The starting design is a 116-residue nanobody directed at a TIGR03067 domain-containing protein from an Acidobacteriota bacterium; the target sequence may be a single domain of it. Nothing here is assayed, and all structures and effects on binding are model predictions.

Target: MKRVLLAAVMSVMCGVLSGSAQEDVTGSWAMEITNPLGLTNKVALVLEQDGETVTGMAGDTPLEGSVDGGDIVMAYDVPETQVGPMTLTFEGTVDGSSMEGAVTFGHFASGTWTAAKEE

Starting design: QVQLQESGGGLVQAGGSLRLSCAASGNILSSYDMGWYRQAPGKEREFVAGINSGESPYADSVKGRFTISRDNAKNTVYLQMNSLKPEDTAVYYCAAFKLIDFIFYWGQGTQVTVSS

A model of the two together, with the target as the first chain:
């Protein structure tokens, strides 16, 4: 009984509180990637968000993507690799000043990534 | 462009040792992560070991038996393989990866055959 009442009240309050802003990812982030050789690479990630649209730079490489709710997708193209053109896709979730998810290197390989917002 | 040339493969008895070398073109070891993959007949290419300035991870199947190292002056990466087993029979590929450009190169490979 009390659990049901608490859940109902929390549902209303959580709806308001959990209506947690579609996270504004604008800013500078320290990104870490586990690459196909099992090694950690660090990348400066600078993002700007306008509505659901995200643009930015991973290091010196431009990328673009979108945020919908707490979900983020970013990608960029590498026009020439040993196996031809490749798209790198970063998919993940945003939780305040943290992001985490999976990265794909075309169909060639996959890895993981995290990011922490910098001040 | 990066070119990678492996050497040091061959036939060896189980329990033996081999050292593989990977000569890289240009002065790339400071900019690229380096590593080794292998591919046994009828199997997918699998990770063996990686190396950069801070880390050298290994696949569980080779941990404690294989050691990756590098010599920046010679622009060369090594894989010391000890206590070899027939299951280590494969073509071994040197690999180079650069995150910013998302560049991944493999060499031609060198055959390692471990007889029982």
């Amino acid at each position: 009984m009390k659990r049901v009442l608490l859940a109902a009240v929390m549902s209303v309050m959580c709806g308001v509180l959990s209506g947690s802003a579609q996270e504004d990812v604008t800013g500078s982030w320290a990104m870490e990637i586990t690459n196909p050789l099992g090694l950690t690479n660090k990348v400066a990630l600078v993002l700007e968000q306008d509505g659901e649209t995200v643009t930015g730079m991973a290091g010196d490489t431009p990328l673009e993507g979108s945020v919908d709710g707490g979900d983020i997708v970013m990608a960029y193209d590498v026009p020439e690799t040993q196996v031809g053109p490749m798209t790198l896709t970063f998919e993940g979730t945003v939780d305040g000043s943290s992001m985490e998810g999976a990265v794909t290197f075309g169909h060639f390989a996959s890895g993981t990534w995290t990011a922490a917002k910098e001040e | 462009q990066v070119q990678l040339q492996e050497s040091g493969g061959g036939l060896v008895q189980a329990g033996g040792s081999l050292r593989l070398s990977c000569a890289a073109s240009g002065n790339i070891l400071s900019s690229y992560d380096m590593g080794w993959y292998r591919q046994a007949p009828g199997k997918e290419r699998e990770f063996v070991a990686g190396i950069n300035s801070g880390e050298s991870p290994y696949a569980d199947s080779v941990k404690g038996r294989f050691t990756i190292s590098r010599d920046n002056a010679k622009n060369t990466v090594y894989l010391q393989m000890n206590s070899l087993k027939p299951e280590d029979t494969a073509v071994y590929y040197c690999a180079a990866f650069k995150l910013i450009d998302f560049i991944f190169y493999w060499g031609q490979g060198t055959q390692v055959t471990v007889s029982s």

Numbering is sequential along each chain, with no antibody scheme. The binder surrounds the target's P36–L37 loop and its flanking strands. Binder Y37 hydrogen-bonds to the backbone of target P36, and binder Y37, F47, F97 and F104 lie against target L37. In CDR1, D33 hydrogen-bonds to target N35 and N41, while N52, E55 and P57 of CDR2 cover target L39. CDR3 extends over a largely hydrophobic surface, where binder F102 meets target Y76, V78, L88, F90 and F105.

Each mutant is made from, and compared with, the best design so far, called the working design. All edits are to the binder.

## Mutant 1

With I51→M, F97→W and F104→H, the binder's predicted affinity falls sharply. No reliable complex emerges. In the working design, I51 of CDR2 only grazes target L39, but F97 and F104 of CDR3 both cover target P36 and L37. A bulkier ring and a more polar one may fit this loop poorly, though no edit can be singled out.

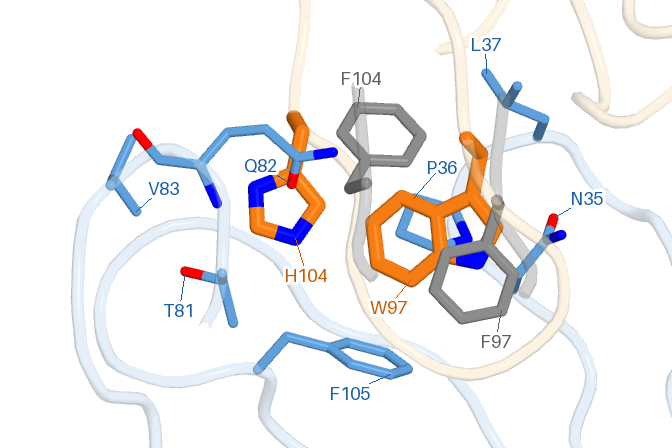
Edits F97→W and F104→H near target N35, P36, L37 and F105, with old side chains gray, new ones orange and target residues blue. Dashes in these pictures mark polar contacts in a single prediction; a bond that most other predictions lack is treated as absent in the text.

## Mutant 2

The computed outcome for I100→T and F102→I is a wash, so the starting design stays. Position 100 loses its backbone hydrogen bond to target T61. I102 keeps target Y76, V78 and L88 but no longer reaches F90 or F105, suggesting that an aliphatic side chain can serve on this hydrophobic patch.

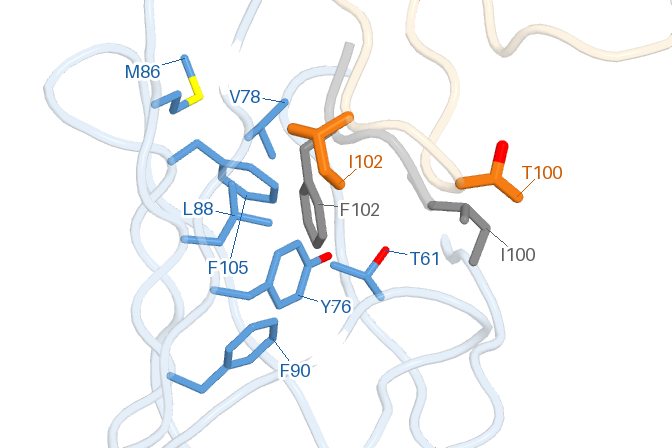
Edits F102→I and I100→T with target T61, Y76, V78, L88, F90 and F105.

## Mutant 3

There is reason to expect that P57→I and F102→V make binding much weaker. The model cannot place this mutant with confidence. Valine may be too short for the patch that F102 covers, or CDR2 may need the compact, rigid proline against target G38 and L39.

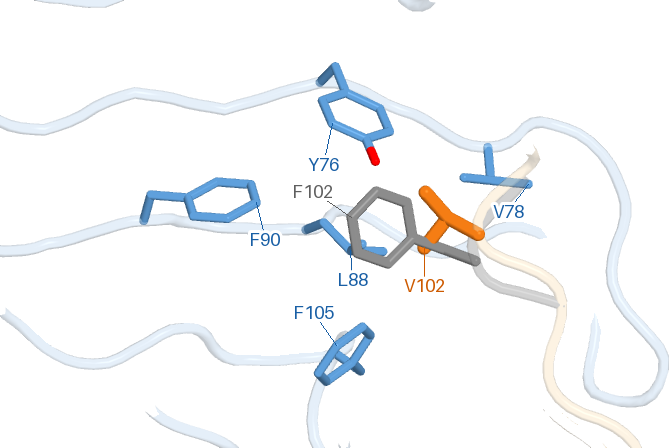
Edit F102→V with target Y76, V78, L88, F90 and F105.

## Mutant 4

With D33→N and I51→M, modelled affinity drops steeply, and no dependable pose is found. Asparagine removes the charge of D33 and swaps an acceptor oxygen for a donor group, which could upset the hydrogen bonds to target N35 and N41. However, I51→M, beside target L39, also appears in mutant 1 and may share responsibility.

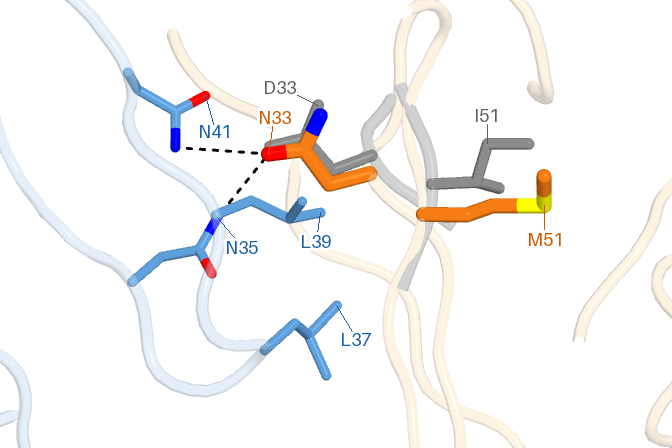
Edits D33→N and I51→M with target N35, L37, L39 and N41.

## Mutant 5

The predicted result of F97→W and F102→L is a loss against the working design. W97 retains the phenylalanine's contacts and adds a hydrogen bond to target N41. L102 keeps target Y76 and V78 but gives up L88, F90 and F105. The new bond may not repay the lost hydrophobic contact.

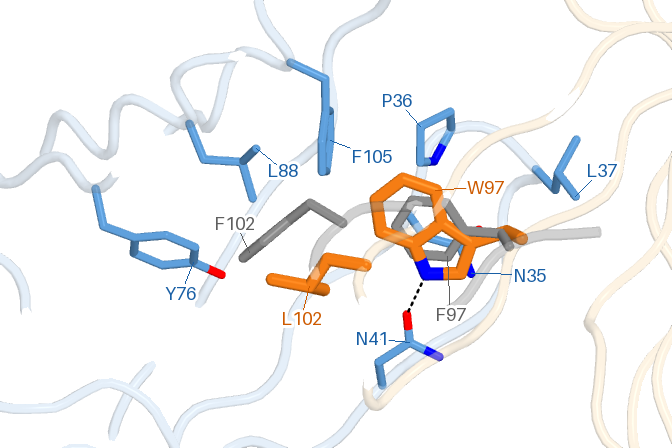
Edits F102→L and F97→W with target N35, P36, N41, Y76, L88 and F105.

## Mutant 6

F97→H and F104→Y are expected to weaken binding greatly. The complex becomes too uncertain for its contacts to be read. Both edits bring polar groups to rings that rest on target P36 and L37, and burying these without partners could be costly.

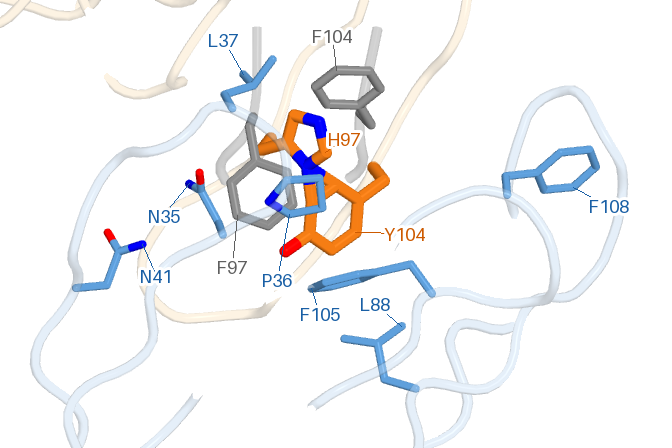
Edits F97→H and F104→Y with target N35, P36, L37, F105 and F108.

## Mutant 7

With G35→S and F102→H, computed affinity falls a long way, and the binder has no well-defined placement. Binder G35 in CDR1 lies at the edge of target L37, where any side chain might crowd the interface. Histidine also offers less hydrophobic surface to target V78, L88 and F90 than phenylalanine does.

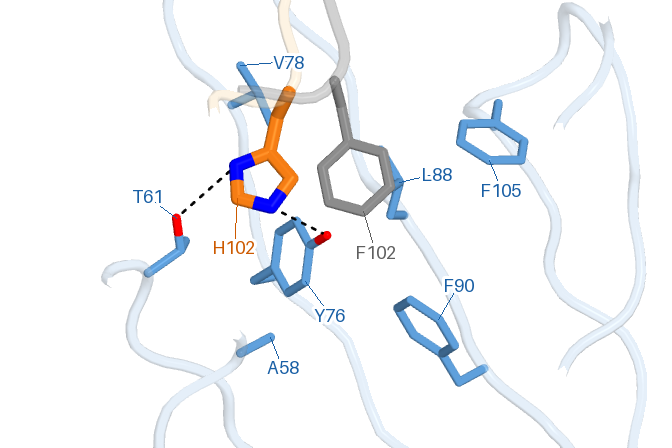
Edit F102→H with target Y76, V78, L88, F90 and F105.

## Mutant 8

For I100→R and F102→Y, the prediction is roughly a tie, and neither edit is kept. R100 only brushes target T61, without the earlier backbone hydrogen bond. Y102 leaves the phenylalanine's partners for target I33 and V43. Binder E55 loses its bond to the backbone of target T40, and binder F97 lets go of target L37. Position 102 appears to have an alternative hydrophobic resting place.

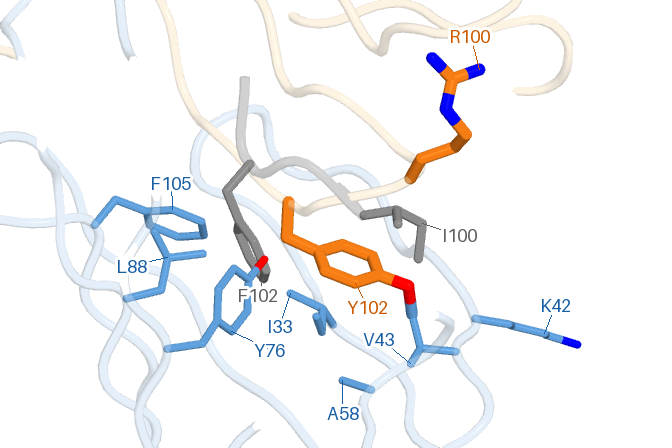
Edits F102→Y and I100→R with target I33, V43, Y76, L88 and F105.

## Mutant 9

There is reason to expect far weaker binding from P57→W and L99→M. No trustworthy pose results. Tryptophan is much larger than the proline that sits against target G38 and L39, and methionine is more flexible than the leucine against target I33, N41 and V43. Either could disturb the fit.

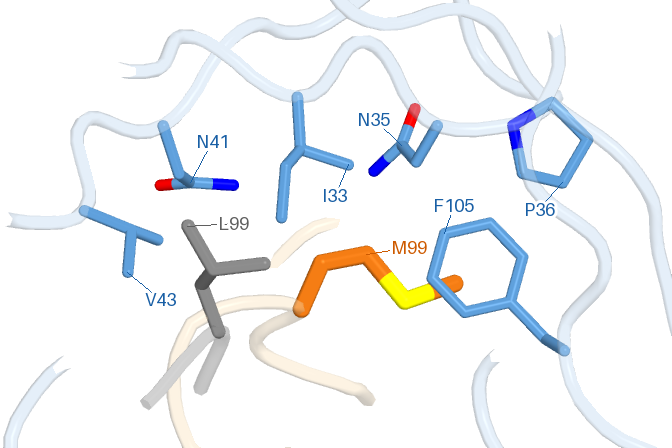
Edit L99→M with target I33, N35, N41 and V43.

## Mutant 10

With I51→L and Y105→Q, predicted affinity stays about where it was, so the working design is unchanged. Before and after, binder position 51 makes only glancing contact with target L39, and binder position 105 with target Q82. Their marginal role in the interface probably explains the tolerance.

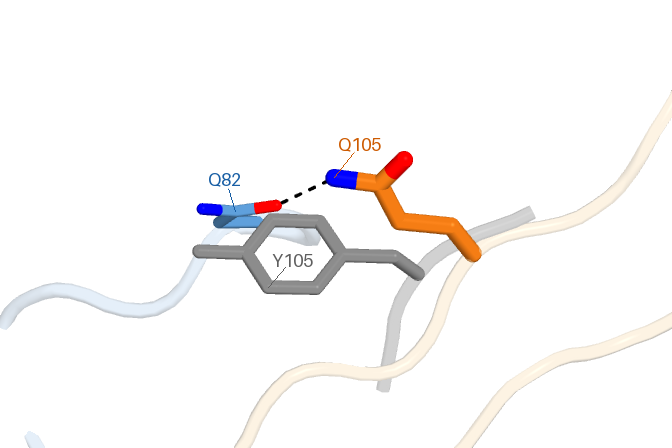
Edit Y105→Q beside target Q82.

## Mutant 11

The modelled outcome for P57→L, D101→G and F104→L is a heavy loss. The binder's position is again unresolved. The edits remove the proline from target G38 and L39, may loosen CDR3 near target Y76 and V78, and shrink the side chain against target P36, L37 and F108. Every replacement of P57 so far accompanies a large predicted loss.

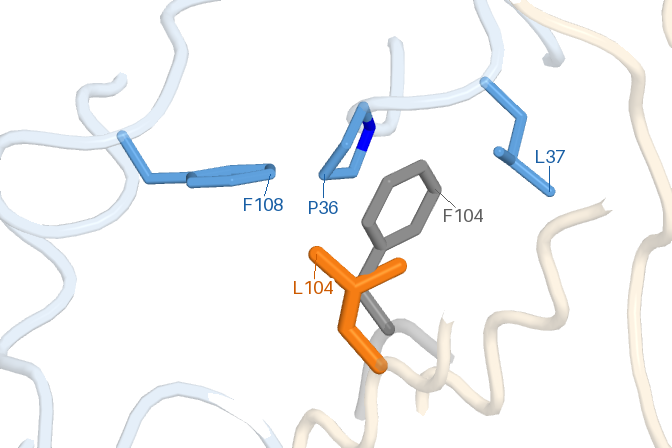
Edit F104→L with target P36, L37 and F108.

## Mutant 12

M34→L and F104→L are expected to make binding much stronger, and this mutant becomes the working design. L34 in CDR1 still skims target L37 but no longer L39. L104 keeps target P36 and L37 and releases F108. Meanwhile, binder I100 gains contact with target D60, and binder F102 with target T61, now also reaching I33, V43 and A58.

The smaller leucine may let CDR3 settle differently, although the edits are not tested separately. The result also suggests that F104→L is not by itself the problem in mutant 11.

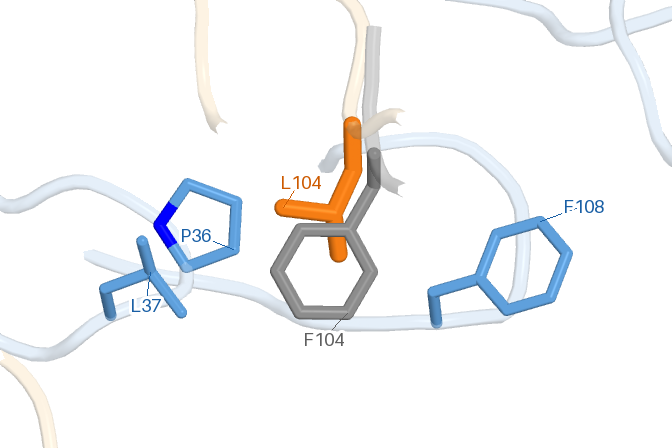
Edit F104→L with target P36, L37 and F108.

## Mutant 13

With L99→P, D101→S and F102→L, predicted affinity rises, and all three edits are carried forward. P99 keeps target N41 but leaves V43. The backbone hydrogen bond to target T61 passes from binder I100 to S101, and L102 holds target I33, V43 and F90, a smaller area than the phenylalanine covers. Binder Q1 gains a bond to the backbone of target E80, while binder E55 loses its bond to that of target T40. Binder F97 trades target P36 for N41, and binder L104 reaches target F105.

Proline may stiffen CDR3, and serine removes a negative charge near target D60. F102→L is also part of the predicted loss in mutant 5, so its value seems to depend on its neighbours.

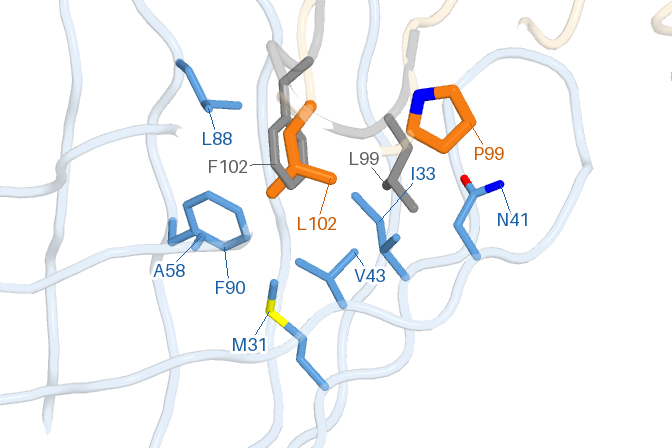
Edits F102→L and L99→P with target I33, N41, V43, A58, L88 and F90.

## Mutant 14

The computed outcome for D33→Q and L104→V is a large loss. No convincing complex is obtained. Glutamine is neutral and longer than the aspartate that bonds to target N35 and N41, echoing mutant 4. Valine may also be too short to span target P36 and F105.

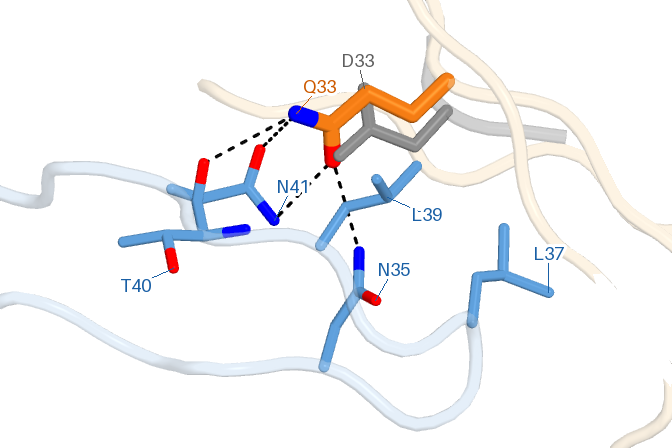
Edit D33→Q with target N35, L37, L39 and N41.

## Mutant 15

There is reason to expect that F97→S, L102→F and I103→Y weaken binding substantially. The binder shifts on the target. S97 abandons target N35, N41 and F105 and only grazes L37. F102 spreads over a wider area, including target I33, P36 and L88, while Y103 leaves target V78 and hydrogen-bonds to Q82. The backbone bonds from binder I100 and S101 to target D60 and T61 disappear. The new contacts apparently do not make up for these bonds and the ring at 97.

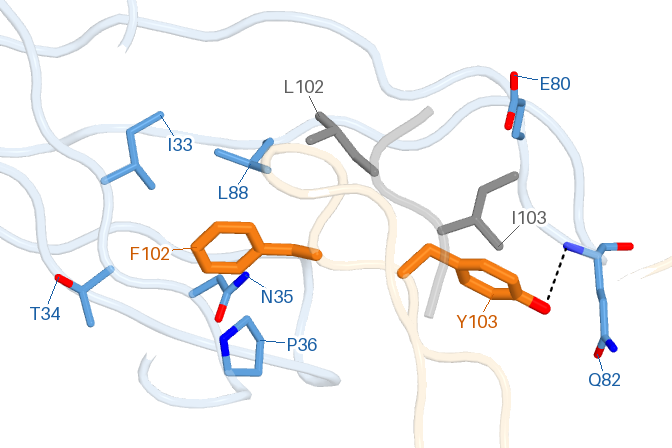
Edits L102→F and I103→Y with target I33, P36, E80, Q82 and L88, the old binder being superposed on the new pose.

## Mutant 16

With P57→F, F97→L and L102→F, modelled affinity falls markedly. F57 touches target G38 but loses L39, and L97 keeps target N35 while exchanging N41 and F105 for P36. F102 stays on target I33 but trades V43 and F90 for N35, N41, L88 and F105. Binder I100 now bonds to target Y76 instead of D60. As in mutant 15, CDR3 seems to be drawn away from a favorable arrangement.

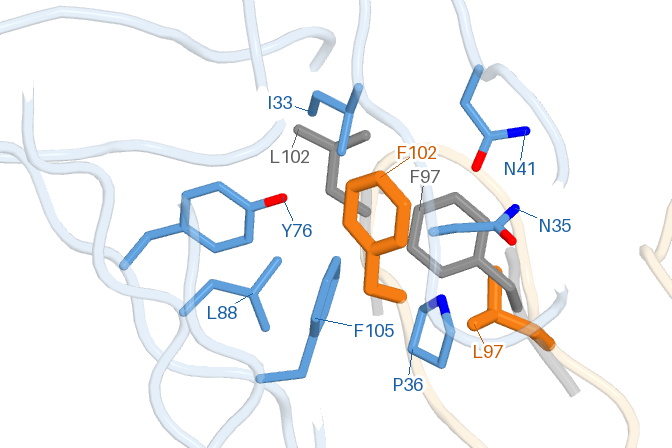
Edits L102→F and F97→L with target I33, N35, P36, N41, L88 and F105.

## Mutant 17

The predicted outcome for S101→D and L102→Y is a severe loss. The pose moves: D101 lies against target Q82 without the serine's backbone bond to T61, and Y102 leaves target I33, V43 and F90 for V78, M86, L88 and F105. Binder D33 also loses its bond to target N41. Tyrosine at 102 is tolerated in mutant 8, so the cost may be specific to the remodelled loop or to the restored charge.

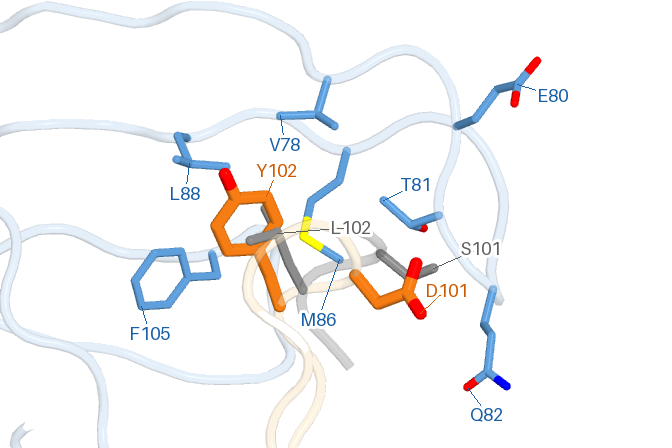
Edits L102→Y and S101→D with target V78, Q82, M86, L88 and F105, the old binder being superposed on the new pose.

## Mutant 18

E55→D and F97→Y are expected to strengthen binding, and both enter the working design. The shorter D55 draws back from target L39. Y97 keeps target N35 and F105 but not N41, and binder L102 gains target A58. Binder Q1 loses its bond to target E80, and binder W106 its contact with target F108. Tyrosine preserves a six-membered aromatic ring at 97, but the contacts do not clearly explain the gain.

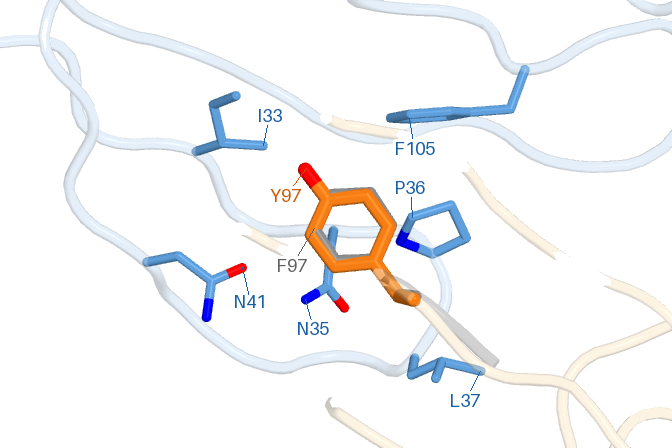
Edit F97→Y with target N35, P36, L37, N41 and F105.

## Mutant 19

With G35→R and S101→T, computed affinity drops drastically, and the model settles on no credible pose. Arginine puts a long, charged side chain beside hydrophobic target L37, where serine also accompanies a large predicted loss in mutant 7. Threonine's branching could additionally strain the backbone that bonds to target T61.

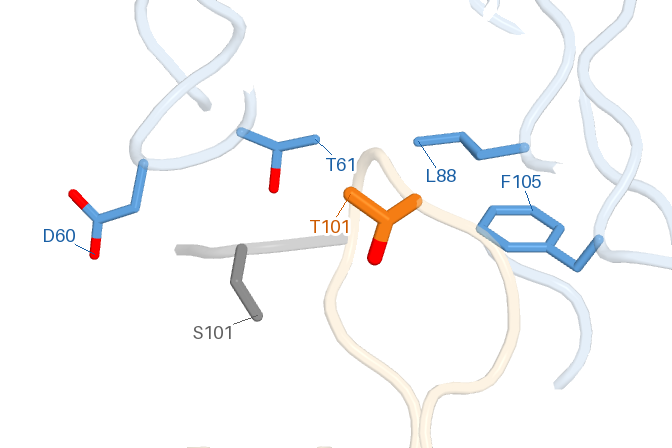
Edit S101→T with target D60, T61, L88 and F105, the mutant being superposed on the working design's pose.

## The final design

Mutant 18 is the best design overall, with a confidently modelled interface and much stronger predicted binding than the start. It carries M34→L, E55→D, F97→Y, L99→P, D101→S, F102→L and F104→L.

Final design: QVQLQESGGGLVQAGGSLRLSCAASGNILSSYDLGWYRQAPGKEREFVAGINSGDSPYADSVKGRFTISRDNAKNTVYLQMNSLKPEDTAVYYCAAYKPISLILYWGQGTQVTVSS

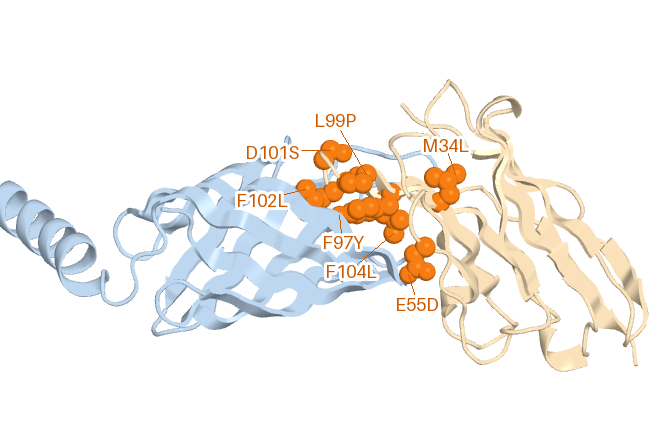
The whole final complex, with the target pale blue, the binder pale orange and side chains that differ from the start shown as orange spheres.

Because edits always come in groups, the preferences of individual positions are inferences. Around target N35 to N41, the predictions favor keeping the original anchors: binder D33 bonded to target N35 and N41, binder Y37 and F47 against the P36–L37 loop, and binder P57 on target G38 and L39. Every mutant that replaces binder D33, G35 or P57 is predicted to bind far more weakly.

In CDR3, the predictions favor phenylalanine or tyrosine at 97, against target N35 and F105, and leucine at 104, against target P36 and F105, together with leucine at 34 in CDR1. They also favor proline at 99 and serine at 101, in a loop whose backbone hydrogen-bonds to target D60 and T61. In that loop, leucine at 102 suits target I33, A58 and F90.

The changes to avoid, on these predictions, are a neutral amide at binder position 33, a side chain at 35, added bulk at 57, loss of the aromatic ring at 97, and a return to an aromatic at 102 once the loop is remodelled. Extra contacts appear to be worth little when they displace the CDR3 backbone from target D60 and T61.